# Mutating a nanobody against a Fibrobacteraceae phage-related protein

The target, a phage-related protein from Fibrobacteraceae (possibly one domain of it): MEFIFFPDPQSYDPQRGEFKDQTGDVGKEIKDLSKRHRDLYLRVKTFLEVLLKVSDLTPFLRIEQIYKFPKEYEDLYEMRIPKQARGGVFRIYFCMSLRKLNTLILLCAELKHKTKPMKLETAMQKMKQYKELVKQGVMS

The starting nanobody, numbered sequentially along its chain: QVQLVESGGGLVQPGRSLRLSCAASGYISSDDILAWYRQAPGKQRELVASIFGNGLTIYADSVKGRFTISRDNGKNTVYLQMNSLKPEDTAVYYCNVFDSDYWGQGTQVTVSS

Backbone model:
Amino acid sequence: MEFIFFPDPQSYDPQRGEFKDQTGDVGKEIKDLSKRHRDLYLRVKTFLEVLLKVSDLTPFLRIEQIYKFPKEYEDLYEMRIPKQARGGVFRIYFCMSLRKLNTLILLCAELKHKTKPMKLETAMQKMKQYKELVKQGVMS
Amino acid sequence: QVQLVESGGGLVQPGRSLRLSCAASGYISSDDILAWYRQAPGKQRELVASIFGNGLTIYADSVKGRFTISRDNGKNTVYLQMNSLKPEDTAVYYCNVFDSDYWGQGTQVTVSS
């Protein structure tokens, strides 16, 4: 799998052909973990590194570490790190790239100590924005 | 509750082999993802190898071609065969169920002349 941190065009330098060190909401949330929850940060980093080495999400769907939302949320997914914990679950909301095989569009993230996710609507809005940018030919 | 106990570490010369074992004392599903990690002094714990429920294996680039992860579901055990050992492989080795917070004591591997 590969990752694109949305909104990727705002982090992209077209003159240099390089991504800037800004990765939007997901990058900010992961950076905050490195400061406040070091052990969880390492666990998130390891999980993402494992995903870079696979081409199939099915094993993670079977153990419910990755969840595909029902069809009224279109093709939205979340990953949970850890799958369950009293101390909080780090959640990354994503969709599959419309243009690139084996590519995840990382929309937003949250550390959740509560029973309800707070960023599900935010994730839906960001996914809508991504799809519109793909239609306009600005993103992959 | 699953308890994981690593064994098989030791002091070996470069170029030799070791086989690490990890015994689980609880239920592990055939769908669970099992992994070996290592931590050298002063370094972060790093993923060495994983084995998936469907038999897929992944390796860190530094060990690919030298190390082999395997599992025996009948014995509730995961193994790491380590061939062509290098001084850089010196670390404490840990096994883990991928979404578990539990870490055992690990097993020390020392590769030195």

Every structure and binding effect here came from computation, and none from measurement.

## Aspartate 31 to asparagine, isoleucine 33 to methionine, tyrosine 59 to tryptophan

The first mutant was predicted to be strongly deleterious, so the starting nanobody remained the template. In CDR1, Asp31 had formed a salt bridge with the target's Arg62, and Ile33 had packed against target Phe60 and Ile63. In CDR2, Tyr59's backbone had hydrogen-bonded to target Lys53. Asparagine removed a charge, but with no reliable modelled pose, the cause stayed uncertain.

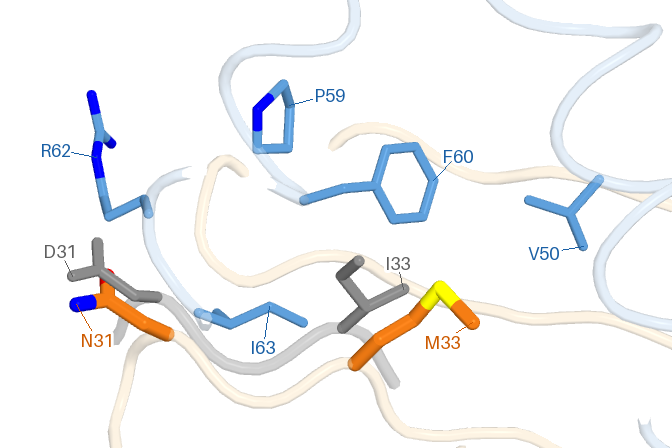
Isoleucine 33 to methionine and aspartate 31 to asparagine near Phe60, Arg62 and Ile63, with old side chains gray, new ones orange and target residues blue. Throughout, dashed lines are the polar contacts of just the one model drawn; the discussion ignores those that don't recur across predictions.

## Aspartate 101 to tyrosine

This CDR3 mutation was predicted to be beneficial and entered the template. Asp101 had formed a salt bridge with the target's Arg43. Tyrosine instead hydrogen-bonded to that arginine through its backbone and packed on target Ala85, suggesting that reaching this loop outweighed losing the charge.

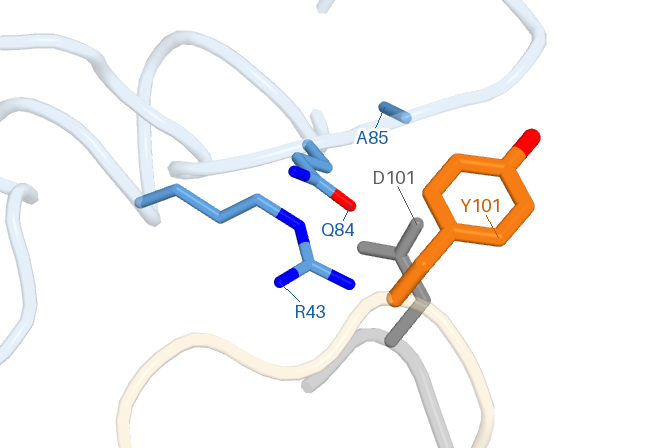
Aspartate 101 to tyrosine, with target Arg43, Gln84 and Ala85.

## Aspartate 31 to glutamate, phenylalanine 98 to methionine, tyrosine 102 to isoleucine

By the model, this mutant was far less likely to bind, and it had no dependable pose. Glutamate lengthened the side chain facing the target's Arg62, while methionine replaced a CDR3 ring that had rested on target Phe47, Val50 and Phe60. Tyr102 had only grazed target Arg86. The three effects could not be separated.

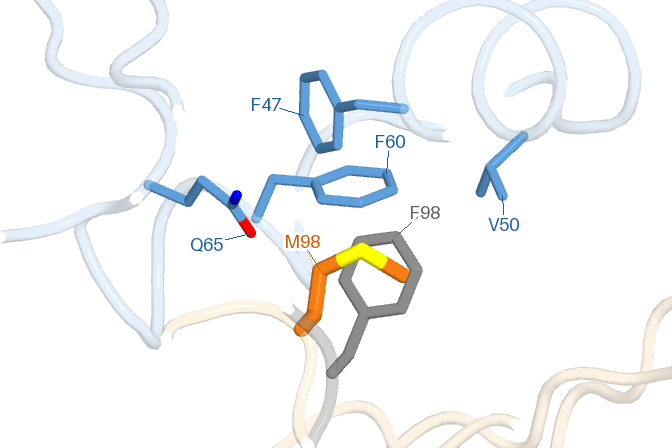
Phenylalanine 98 to methionine, with target Phe47, Val50 and Phe60.

## Isoleucine 33 to phenylalanine, tyrosine 59 to phenylalanine, aspartate 99 to serine

The prediction was strongly deleterious, with no clear placement on the target. In the template, CDR3's Asp99 made a salt bridge and backbone hydrogen bond to target Arg43, hydrogen-bonded to target Gln65 and touched target Pro82. Serine could not keep the salt bridge, though a bulkier residue 33 may also have hurt.

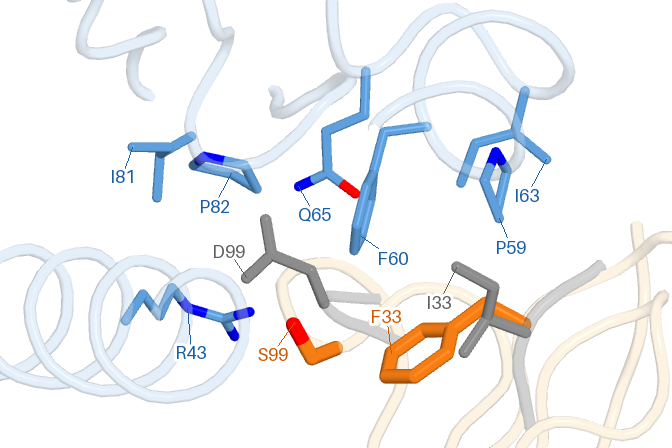
Aspartate 99 to serine and isoleucine 33 to phenylalanine, overlaid on the template's pose near target Arg43, Phe60 and Gln65.

## Aspartate 31 to asparagine, phenylalanine 52 to tyrosine, tyrosine 102 to arginine

This combination was much less likely to bind, by the model, which settled on no pose. CDR2's Phe52 had occupied a nonpolar patch of target Val54, Pro59 and Phe60, where a hydroxyl might be unwelcome. The mutant also lost the charge facing target Arg62 and put a positive one near target Arg86.

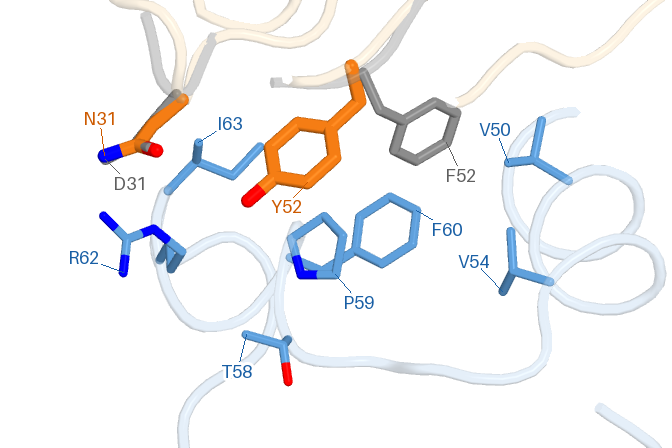
Phenylalanine 52 to tyrosine and aspartate 31 to asparagine, overlaid on the template's pose near target Val54, Phe60 and Arg62.

## Phenylalanine 98 to lysine, aspartate 99 to valine, serine 100 to tyrosine

These CDR3 mutations were predicted to be severely deleterious and left the pose unresolved. Lysine brought charge to the hydrophobic patch around the target's Phe47, and valine removed a salt bridge to target Arg43. Tyrosine added bulk where Ser100's backbone had bonded to that arginine. Any of these could have mattered.

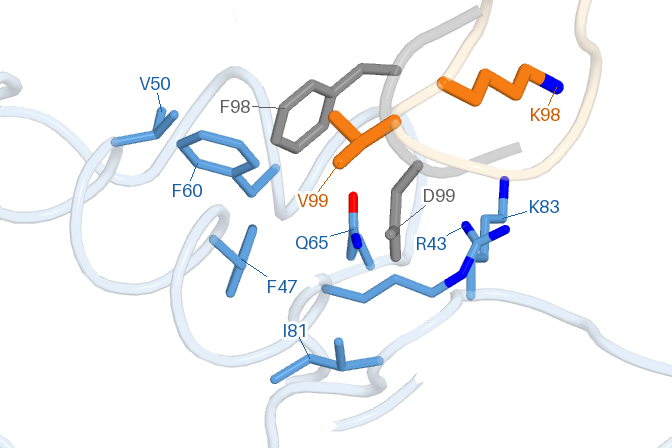
Aspartate 99 to valine and phenylalanine 98 to lysine, overlaid on the template's pose near target Arg43, Phe47 and Val50.

## Isoleucine 58 to leucine, phenylalanine 98 to leucine, serine 100 to glycine

The model rated this mutant more likely to bind, and it became the template. CDR2's Leu58 packed on the target's Lys53, as isoleucine had. Leu98 kept target Phe47 and Val50 but lost Phe60, and Gly100 preserved the backbone bond to target Arg43. These contacts did not explain the gain.

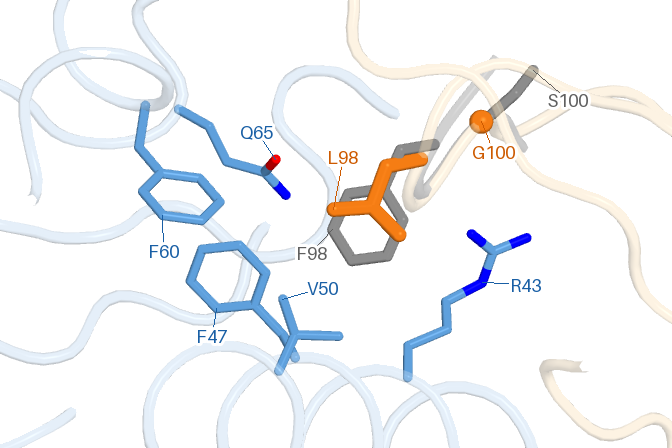
Phenylalanine 98 to leucine and serine 100 to glycine, with target Arg43, Phe47 and Val50.

## Leucine 56 to isoleucine

This CDR2 mutation was predicted to be strongly deleterious. Both side chains merely brushed the target's Val54, yet the nanobody shifted. Its Asp31 moved its packing from target Arg62 to Pro59, its Ile33 traded target Ile63 for Phe47 and Val50, and its Gln44 left target Leu42. Nothing at position 56 itself accounted for the drop.

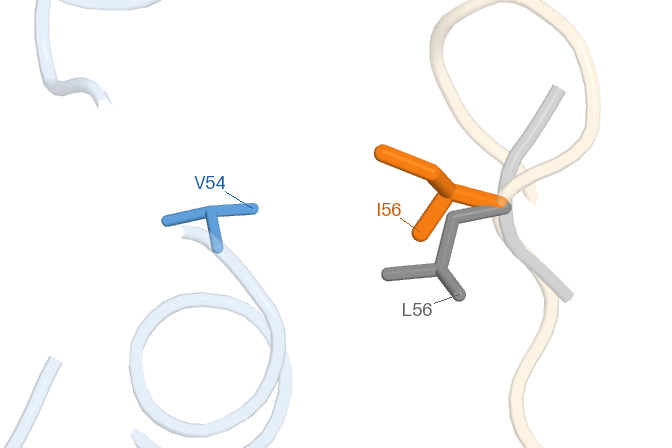
Leucine 56 to isoleucine beside target Val54, with the old binder laid onto the new pose.

## Aspartate 32 to serine, glycine 55 to asparagine, tyrosine 101 to glutamate

Predicted to be beneficial, all three mutations were carried forward. Residue 32 still only skimmed the target's Ile63, and residue 55 made no lasting contact. Glu101 kept tyrosine's contacts with target Arg43 and Ala85, so these needed no ring. The pose shifted, bringing the binder's Asp31 onto target Pro59 and Ile63, and its Ile33 onto target Phe47. A partly similar shift had just fared badly, so the movement alone was no explanation.

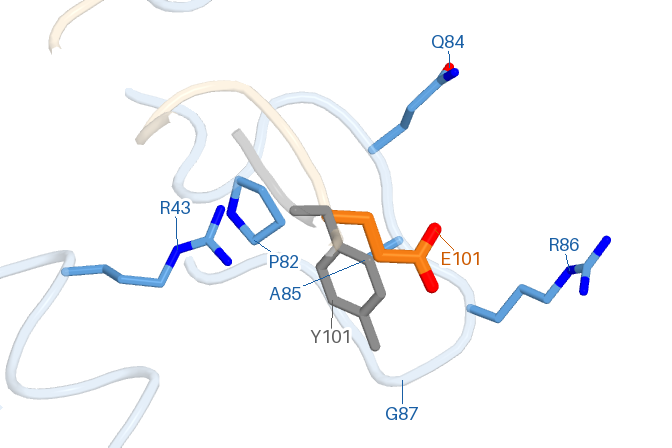
Tyrosine 101 to glutamate, with target Arg43, Ala85 and Arg86.

## Leucine 56 to lysine, leucine 58 to glutamate, glycine 100 to threonine

Modelled binding became far less likely, and no trustworthy pose emerged. Both leucines had packed on the target's Lys53, with Leu58 also covering target Glu49 and Val50. The new charges may have met like charges there, or threonine may have strained the backbone that bonded to target Arg43.

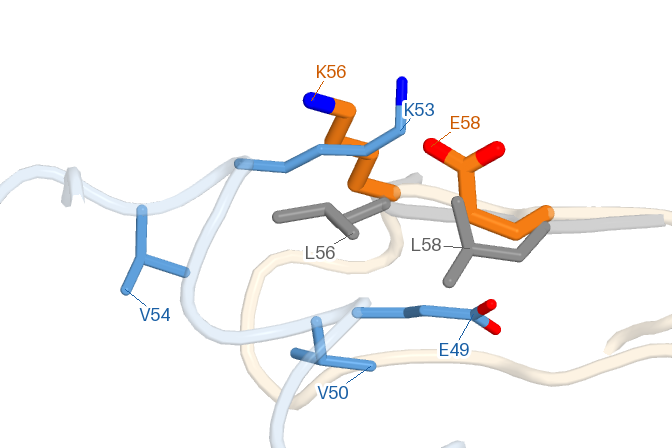
Leucine 58 to glutamate and leucine 56 to lysine, overlaid on the template's pose near target Glu49, Val50 and Lys53.

## Phenylalanine 52 to valine, leucine 98 to phenylalanine, aspartate 99 to leucine

This mutant was predicted to be highly deleterious. Phe52 had spanned the target's Val50, Val54, Pro59 and Phe60, whereas valine reached only Phe60. Phe98 lost leucine's backbone bonds to target Arg43 and Gln65. The backbone pairing with target Lys83 passed from residue 99 to 98, and Leu99 paired with target Gln84. Both the thinner packing and the slipped loop plausibly contributed.

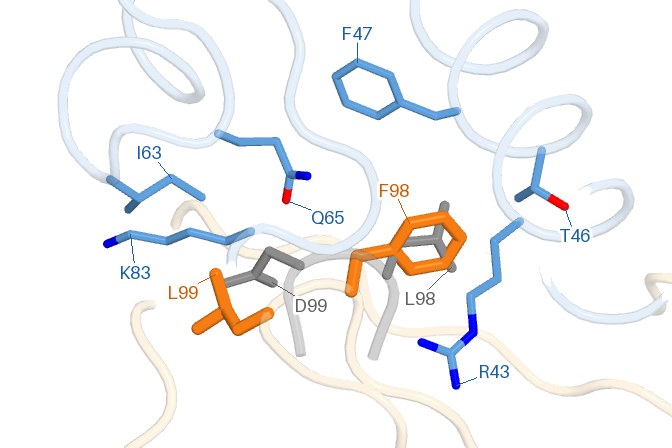
Leucine 98 to phenylalanine and aspartate 99 to leucine, with target Arg43, Gln65 and Lys83.

## Leucine 56 to methionine

By the model, this mutant was far less likely to bind. Methionine packed on the target's Val54 instead of Lys53, and CDR1 slid back toward its earlier contacts, with Ile33 leaving target Phe47 for Ile63. The flexible side chain may have supported the template's pose less well.

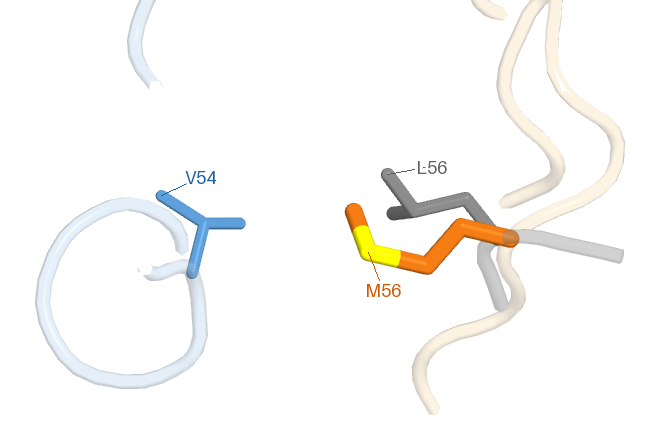
Leucine 56 to methionine beside target Val54, with the old binder laid onto the new pose.

## Leucine 56 to isoleucine, asparagine 96 to aspartate

The pair was predicted to be beneficial and formed the new template. Ile56 kept the packing on the target's Lys53. In CDR3, Asn96 had only leaned on target Arg43, whereas aspartate made a salt bridge, although the binder's Glu101 lost its backbone bond to that arginine. The charge pairing was a plausible reason, but untested alone. Isoleucine's earlier poor showing had come in another template.

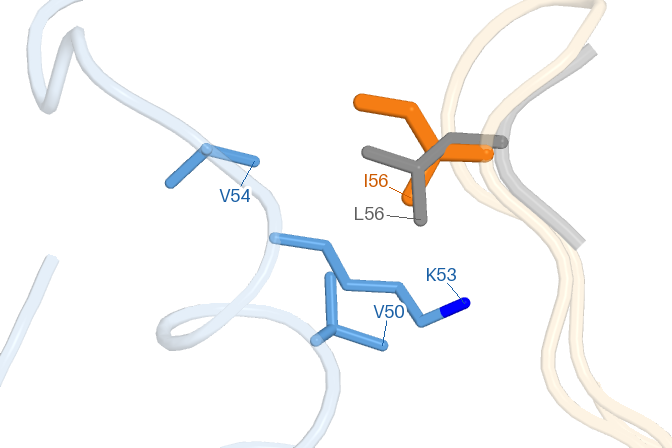
Leucine 56 to isoleucine, with target Val50, Lys53 and Val54.

## Serine 50 to lysine, glutamate 101 to leucine

A strongly deleterious effect was predicted, with no convincing pose. CDR2's Ser50 had lightly touched the target's Thr46 and Val50, perhaps leaving little room for lysine. Leucine's side chain could not replace Glu101's hydrogen bond to the backbone of target Arg86.

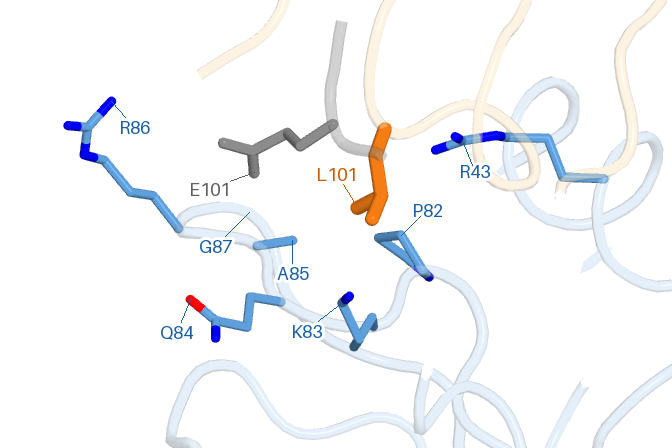
Glutamate 101 to leucine, overlaid on the template's pose near target Ala85 and Arg86.

## Phenylalanine 52 to tyrosine, aspartate 96 to tyrosine

The model made this mutant much less likely to bind. Tyr52 retained all of phenylalanine's contacts. Tyr96 exchanged the salt bridge to the target's Arg43 for a hydrogen bond and packing, and the binder's Gly100 lost its backbone bond there. That pointed toward position 96, without clearing the hydroxyl at 52.

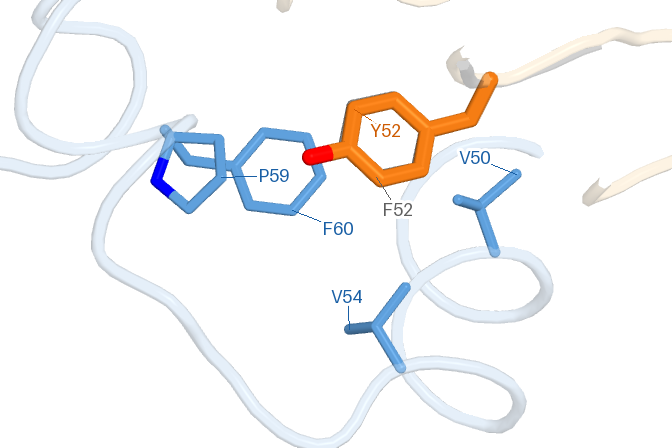
Phenylalanine 52 to tyrosine, with target Val50, Val54, Pro59 and Phe60.

## Serine 50 to threonine, isoleucine 56 to phenylalanine

These mutations were predicted to be deleterious and were not kept. Threonine, like serine, only grazed the target's Thr46 and Val50. Phe56 extended isoleucine's packing on target Lys53 to Val50 and Val54, so broader contact did not ensure a better prediction.

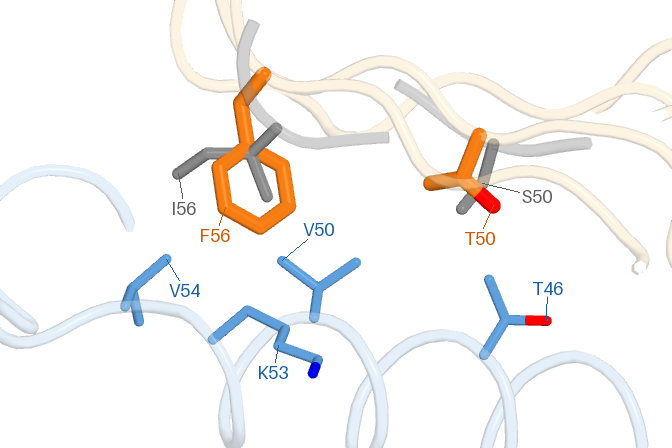
Isoleucine 56 to phenylalanine and serine 50 to threonine, with target Thr46, Val50, Lys53 and Val54.

## What the target asked of a binder

The best design was the template that gained Asp96, and it also carried Ser32, Asn55, Ile56, Leu58, Leu98, Gly100 and Glu101. It had a confidently modelled interface and was predicted to be far more likely to bind than the starting nanobody.

Its sequence: QVQLVESGGGLVQPGRSLRLSCAASGYISSDSILAWYRQAPGKQRELVASIFGNNITLYADSVKGRFTISRDNGKNTVYLQMNSLKPEDTAVYYCDVLDGEYWGQGTQVTVSS

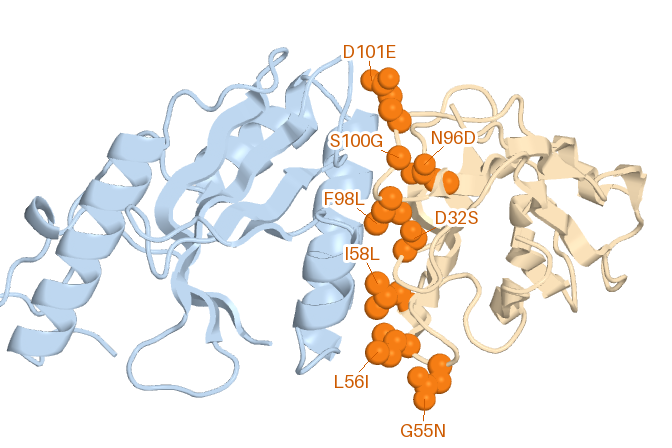
The final complex, with the target pale blue, the binder pale orange and side chains that differ from the start as orange spheres.

The predictions favored hydrophobic cover for the target's Phe47, Val50, Val54, Pro59 and Phe60, shared among the binder's Ile33, Phe52 and Leu98. Aliphatic side chains at binder positions 56 and 58 suited target Lys53, while framework Tyr37, Arg45, Leu47 and Trp103 covered target Asp39 through Thr46.

They also favored acids at binder positions 31 and 96, facing target Arg62 and Arg43. The CDR3 backbone bonded to target Arg43, Gln65 and Lys83, and glutamate or tyrosine at 101 reached target Ala85.

The changes to avoid, mostly inferred from combined mutations, were new charges on the hydrophobic contacts, larger residues at binder positions 50 and 100, and replacement of its Asp31, Ile33, Phe52 or Asp99. Position 56 called for particular care, because even conservative mutations there could move the whole modelled nanobody.